Designing a minibinder for an AraC effector-binding domain-containing protein from Pseudomonadota

Target sequence: MHIEEVQGLCIQGVSVRTCNADEAHPGSARIGALWGDFAAQVVPHLADGAVTYGVYHHYESDLNGSYDLLVGGDVLTRHATIDAQPWSVIDIQEGPYAVFRAQGAMPNAVIEAWGRVWAHFAEPNCPDQRAYTTDFERYGPDGVVDICIALTAT

Starting binder sequence: MLSKVEKYFKELAEVFLILKKKGMKKAYKAILYNAAYYLYMGEFTEEEKEEVKKIDKEELRKILRKLFSEDEMSDEDIDEFVEIFFEMR

Here is the predicted structure of the unmutated complex.
Amino acid sequence: MHIEEVQGLCIQGVSVRTCNADEAHPGSARIGALWGDFAAQVVPHLADGAVTYGVYHHYESDLNGSYDLLVGGDVLTRHATIDAQPWSVIDIQEGPYAVFRAQGAMPNAVIEAWGRVWAHFAEPNCPDQRAYTTDFERYGPDGVVDICIALTAT
Amino acid sequence: MLSKVEKYFKELAEVFLILKKKGMKKAYKAILYNAAYYLYMGEFTEEEKEEVKKIDKEELRKILRKLFSEDEMSDEDIDEFVEIFFEMR
Repeated sequence: MHIEEVQGLCIQGVSVRTCNADEAHPGSARIGALWGDFAAQVVPHLADGAVTYGVYHHYESDLNGSYDLLVGGDVLTRHATIDAQPWSVIDIQEGPYAVFRAQGAMPNAVIEAWGRVWAHFAEPNCPDQRAYTTDFERYGPDGVVDICIALTAT
Repeated sequence: MLSKVEKYFKELAEVFLILKKKGMKKAYKAILYNAAYYLYMGEFTEEEKEEVKKIDKEELRKILRKLFSEDEMSDEDIDEFVEIFFEMR
């Protein structure tokens, strides 16, 4: 884990509202279909070199409440040229983020990195505090995936 | 549940073909793996998950050849998809 100052960034893509309790059950889980929709509907319109993001935002409360997940790209170059697409937009909030690098085989690397996120912030003496503004998974061009957790400013 | 399993692999293969058309970079492989995992975890009961685990490479090849014409998915495309899918297991 390290701290990174993240610049604000506009991400466009497909979105769903869900919660972790719903994601535990086949009848209510939505994230899998969202990634499928992203691949089918958004990826064909990504610019070469675009970076894919999964952005968790609009938190009802904390990790136990509902939230929106948007899966999208940074260089969709806004586009009026894609008039029929029901895409959503989110701005990743500028500020300090705790960055947890996913390591190992996908997708378990991302799942285990989220486990490290939860364990880190669950420590009684954790020096970092989550802001619950925008948190994101960043899918880099070399297969590097980072989970970035927004921190409160001190 | 053969049709549900076939639907799962059809959706993933369609994702793969789109990503391959974009130049199948490592980041796109990660997208495919996330789609595969979340669909598997979110769409199947525990019993159905066990059925999917039993499918080996040769069975998956047969499923894909049945689902896609040669023009839609070549034998080379099938081979590549099968190798990528089993890399994550």

All structures and binding effects described here are predicted by computation, and none has been measured.

Trial 1. What would you expect if I18L and A27E were applied to the starting binder? Result: Expect weaker binding, probably. The mutations reshape a hydrophobic side chain in binder helix 1 and add a negative charge to helix 2. Neither version has a reliably modelled binding pose, so contacts cannot explain the drop. The starting binder remains the template, the best design so far.

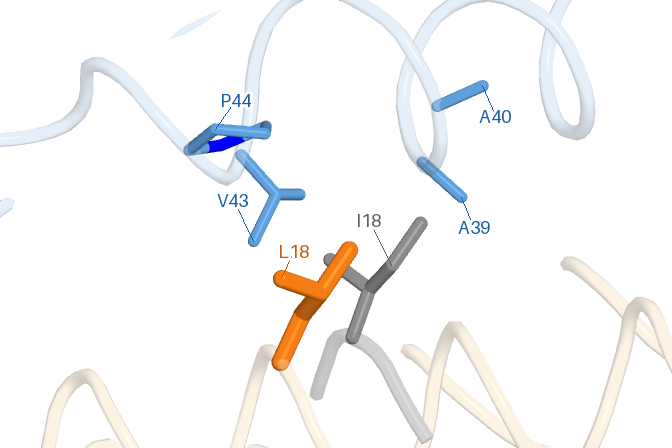
I18L near target Ala39, Ala40, Val43 and Pro44, with the old side chain gray, the new one orange and target residues blue, as in all close-ups. Only one of the repeated predictions is pictured each time, with dashes for its possible hydrogen bonds; the description keeps to bonds found in a majority of the models.

Trial 2. By your best estimate, do Y37S and G42S strengthen, weaken or preserve binding? Result: They weaken it, by this estimate. Binder helix 2 loses an aromatic ring and gains two small polar side chains. Placement on the target remains uncertain, leaving the cause open, and the template stays.

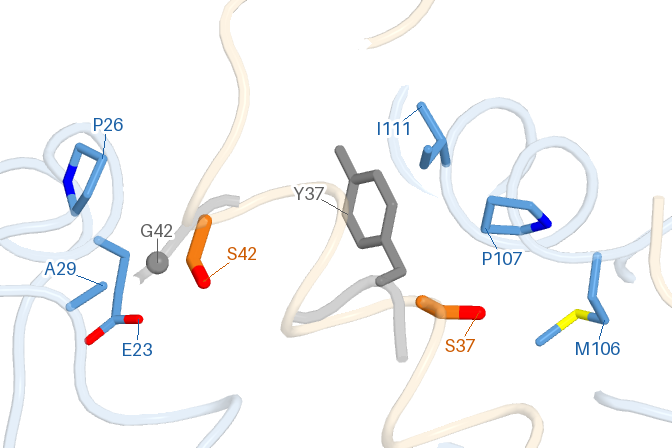
G42S and Y37S, with target Glu23, Pro26, Ala29, Met106, Pro107 and Ile111.

Trial 3. Might the variant with I18K, K26T, A30G and E43Y be expected to bind more poorly? Result: Yes, poorer binding is expected. Binder helix 1 trades a hydrophobic residue for a charge, while helix 2 loses two charges and gains a glycine, which tends to loosen helices. Without a dependable pose no single mutation can be blamed, and none is kept.

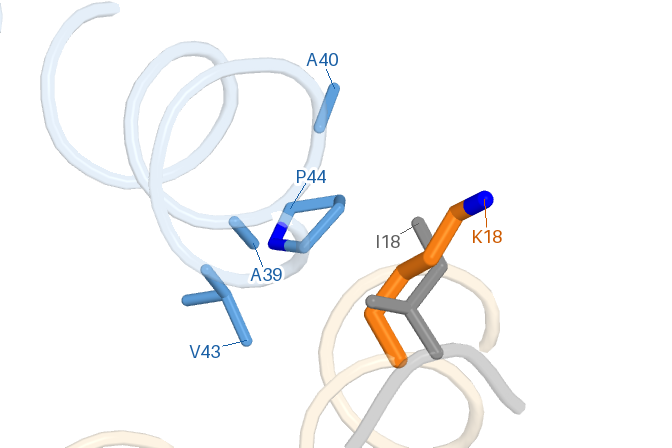
I18K, with target Ala39, Ala40, Val43 and Pro44.

Trial 4. Should you prioritize the binder carrying I18V, K22R, L39M and E43D? Result: No; predicted binding falls. All four mutations, two in each of the first two helices, conserve charge or hydrophobic character. There is still no trustworthy pose to interpret, and the template is unchanged.

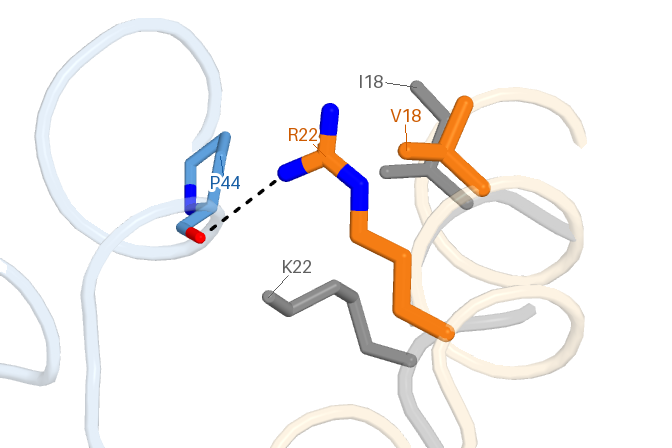
K22R and I18V near target Pro44, with the old binder laid onto the new pose.

Trial 5. What would you expect from K22R together with A27V? Result: Expect much stronger binding. A well-defined pose now appears. Binder Arg22, in helix 1, lies against target Val43 and hydrogen-bonds to the backbone of Val43, Pro44 and Leu46. Arginine's several donors plausibly suit the carbonyls exposed where this target helix ends. Binder Val27, in helix 2, rests on target Tyr139 and Pro141, offering more nonpolar surface than alanine. K22R gave no such pose alongside trial 4's mutations, so it cannot claim the credit alone. This variant becomes the template.

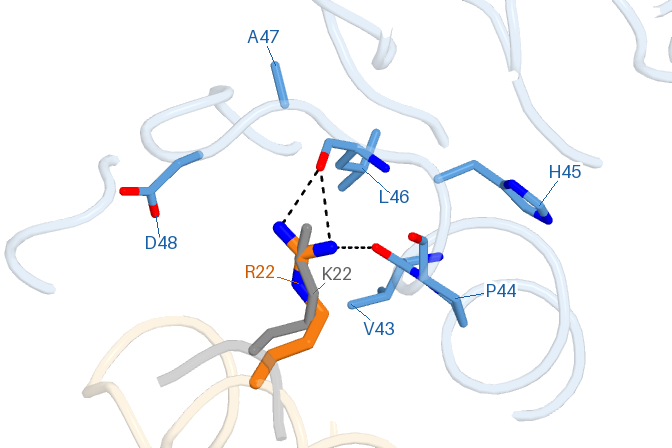
K22R, with target residues Val43 through Asp48.

Trial 6. Do you estimate that K26E, L39M, M41L and F44L strengthen, weaken or preserve binding? Result: They strengthen it, by this estimate. In binder helix 2, Glu26 only grazes target Asp142 and Gly143, where lysine sat closely. Binder Met39 keeps leucine's contact with target Gly32, position 41 still has no consistent partner, and loop position 44 still just brushes target Pro26. These contacts do not explain the gain. The new interactions lie elsewhere: the binder's terminal Arg89 meets target Ala105 and forms backbone-to-backbone hydrogen bonds with Met106 and Asn108. All four mutations enter the template.

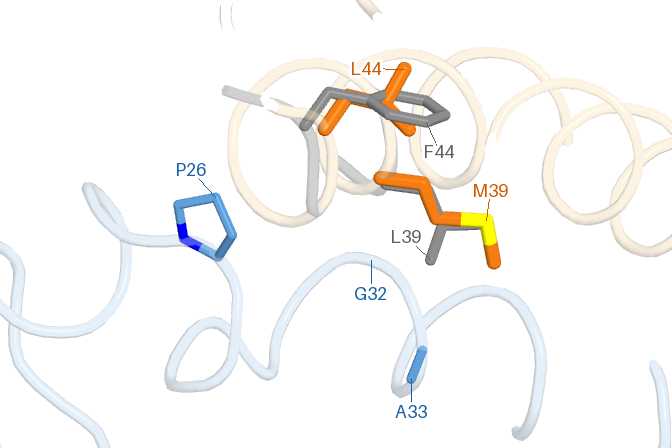
L39M and F44L, with target Pro26, Gly32 and Ala33.

Trial 7. Might the V27L and Y37N variant be expected to bind more poorly? Result: Yes, far poorer binding is expected. In the template, binder Val27 contacts target Tyr139, and binder Tyr37 covers target Pro107 and Ile111. The variant has no reliable pose. Leucine may be too long for the first site, or asparagine too small and polar for the second. Both are discarded.

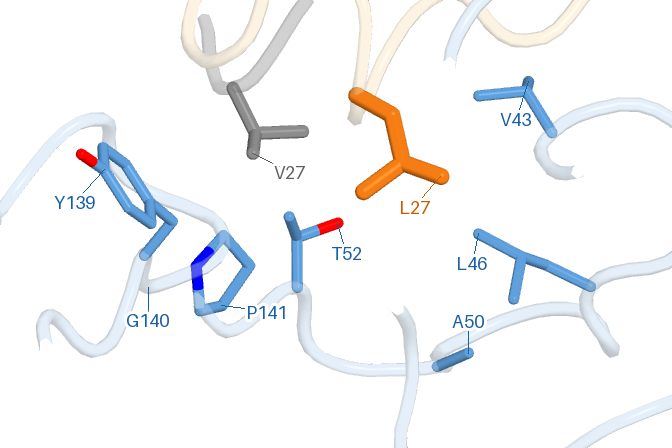
V27L, with target residues including Tyr139, Gly140 and Pro141.

Trial 8. Should you prioritize V27L, A35N, Y38R and E43R? Result: No; predicted binding falls sharply. The pose again becomes uncertain. In the template, binder Ala35 and Tyr38 both lean on target Trp35, and Tyr38 also reaches target Ile31, while binder Glu43 is peripheral. Polar and charged replacements probably suit this hydrophobic patch badly, although V27L could also be responsible. The template stays.

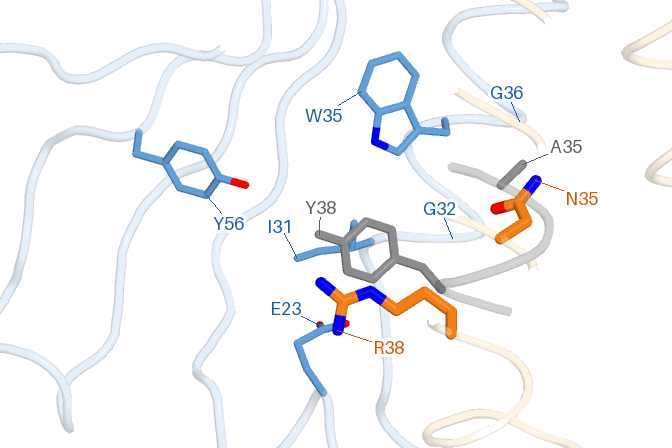
Y38R and A35N, with target residues including Ile31, Gly32, Trp35 and Gly36.

Trial 9. What would you expect if N34V and A35Y were applied to the template? Result: Expect stronger binding, probably. In binder helix 2, Val34 replaces asparagine's hydrogen bond to target Tyr139 with nonpolar contact and stays against target Trp35. Binder Tyr35 extends alanine's contact with Trp35 to target Gly32 and Gly36, whose lack of side chains may let a ring lie close. Nearby contacts shift too: binder Val15 replaces Leu19 against target Ala39, for example. The contributions cannot be separated, and both mutations join the template.

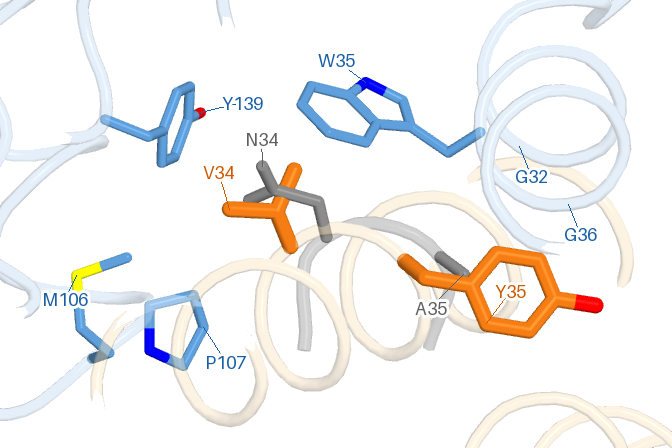
N34V and A35Y, with target residues including Gly32, Trp35, Gly36 and Tyr139.

Trial 10. What is your best estimate for V27T, Y33W, M39Q and L41R: stronger, weaker or preserved binding? Result: Roughly preserved, by this estimate. Binder Thr27, shaped like valine, stays against target Pro141 and hydrogen-bonds to the backbone of Tyr139 and Gly140. Binder Trp33 keeps tyrosine's contact with target Met106 but loses Pro107. Binder Gln39 remains on target Gly32 and adds a hydrogen bond to the Ala33 backbone, while binder Arg41 skims target Glu23. Gains and losses may cancel, and the template is retained.

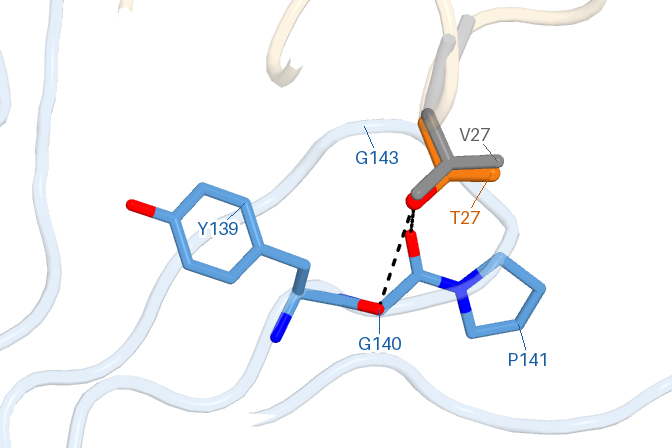
V27T, with target Tyr139, Gly140, Pro141 and Gly143.

Trial 11. Might the E43Y and R89S variant be expected to bind more poorly? Result: No; predicted binding is similar. Binder position 43 remains marginal, near target Pro26. Binder Ser89 keeps the contact with target Ala105 and backbone hydrogen bonds to Met106 and Asn108, trading one of its bonds to Asn108 for a side-chain bond. This suggests that the terminal backbone matters more than arginine's charge. The template stays.

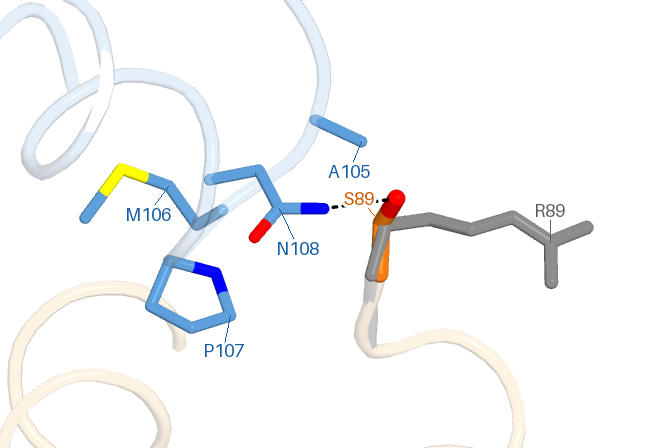
R89S, with target Ala105, Met106, Pro107 and Asn108.

Trial 12. Should you prioritize A30R and L44K? Result: No; predicted binding drops steeply. The variant cannot be placed with confidence. In the template, binder Ala30 in helix 2 sits against target Met106, whereas binder Leu44 hardly reaches target Pro26. A long, charged arginine crowding the Met106 site is the likelier cause, though it is not tested alone. Neither mutation is kept.

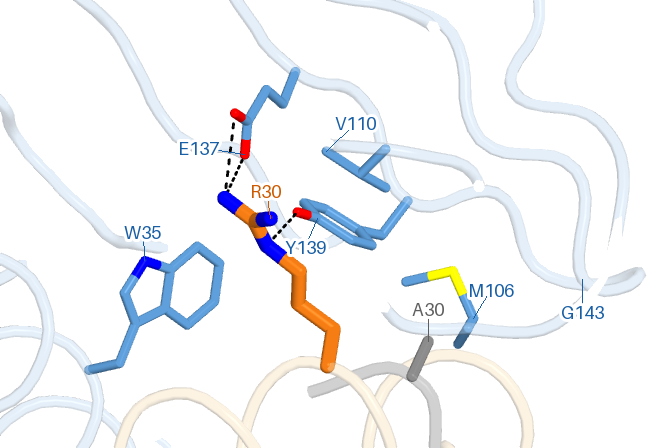
A30R, with target residues including Trp35, Met106, Val110 and Tyr139.

Trial 13. What would you expect from Y35L and R89P? Result: Expect much weaker binding. Binder Leu35 still touches target Trp35 and Gly36 but loses Gly32. Binder Pro89 stays beside target Ala105 but loses every hydrogen bond to Met106 and Asn108. Unlike arginine and serine, proline has no backbone NH and restricts the chain's shape, which may explain this. Binder Ile31 also leaves target Thr52. Either mutation could contribute, and the template stays.

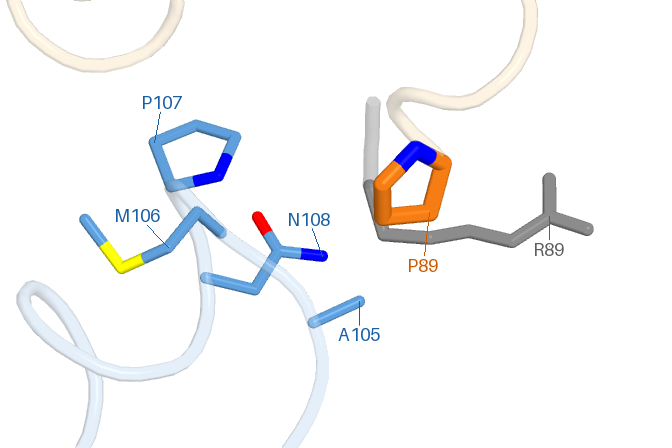
R89P, with target Ala105, Met106, Pro107 and Asn108.

Trial 14. Would you estimate that V15S, L19D, Y28H and Y37F strengthen, weaken or preserve binding? Result: They weaken it greatly, by this estimate. No convincing pose remains. In the template, binder Val15 and Leu19 give helix 1 nonpolar contacts with target Ala39 and Val43, which serine and aspartate would probably match poorly. Binder Tyr28 only brushes Val43, and Y37F removes just a hydroxyl from the ring facing target Pro107 and Ile111, though neither change can be cleared. All four are dropped.

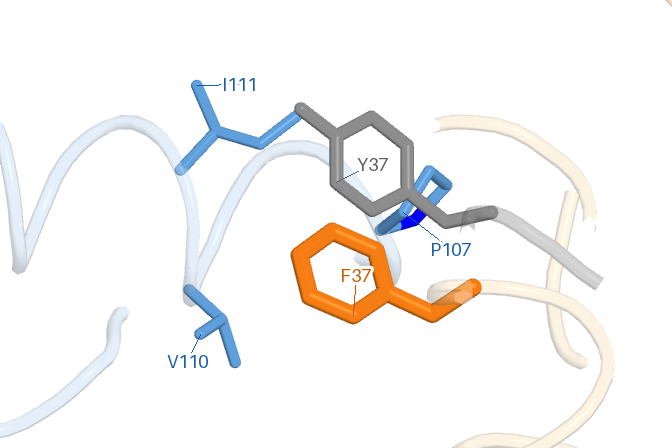
Y37F, with target Pro107, Val110 and Ile111.

Trial 15. Might the variant with V15I, R22A, Y37A and E43R be expected to bind more poorly? Result: Yes, far poorer binding is expected. The pose is no longer well defined. Alanine cannot reproduce binder Arg22's hydrogen bonds or its salt bridge to target Asp48, nor binder Tyr37's coverage of target Pro107 and Ile111. These losses seem more consequential than enlarging binder Val15 or reversing the charge at outlying position 43. The template stays.

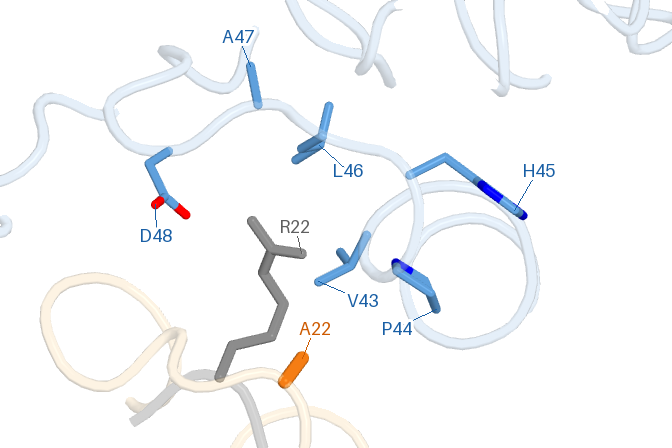
R22A, with target Val43 through Asp48 and the variant laid onto the earlier design's pose.

The best design is the template from trial 9, carrying K22R, K26E, A27V, N34V, A35Y, L39M, M41L and F44L. It has a confidently modelled interface and is predicted to bind far better than the starting binder.

Final binder sequence: MLSKVEKYFKELAEVFLILKKRGMKEVYKAILYVYAYYMYLGELTEEEKEEVKKIDKEELRKILRKLFSEDEMSDEDIDEFVEIFFEMR

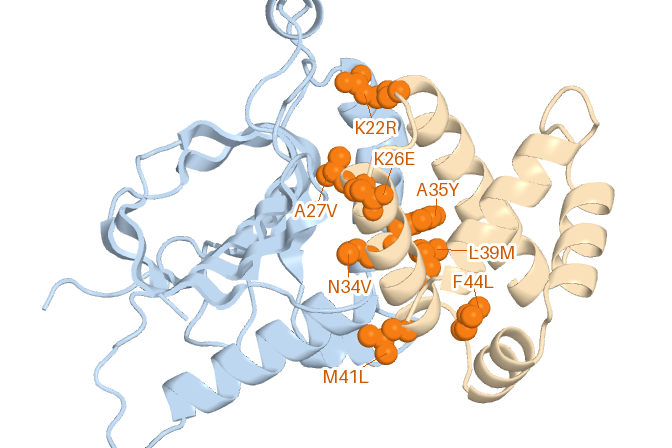
The final complex, with the target pale blue, the binder pale orange and side chains that differ from the start as orange spheres.

For this target, the predictions favor a mostly hydrophobic interface flanked by hydrogen bonds, although no mutation is tested alone. In binder helix 1, they favor nonpolar residues at 15, 18 and 19 against target Ala39, Ala40 and Val43, and Arg22 to engage Asp48 and the nearby backbone. In binder helix 2, they favor a compact branched residue at 27 (valine, or possibly threonine) by target Tyr139 to Pro141, and a small one at 30 against target Met106. Binder Ile31, Val34, Tyr35 and Tyr38 surround target Trp35, while binder Tyr33 and Tyr37 cover the patch formed by target Met106, Pro107 and Ile111. Binder position 89 appears to need a backbone able to hydrogen-bond with target Met106 and Asn108, which arginine and serine both provide.

The predictions argue against polar or charged residues in the hydrophobic patches, leucine at binder position 27, arginine at 30, proline at 89, and removing Arg22 or Tyr37.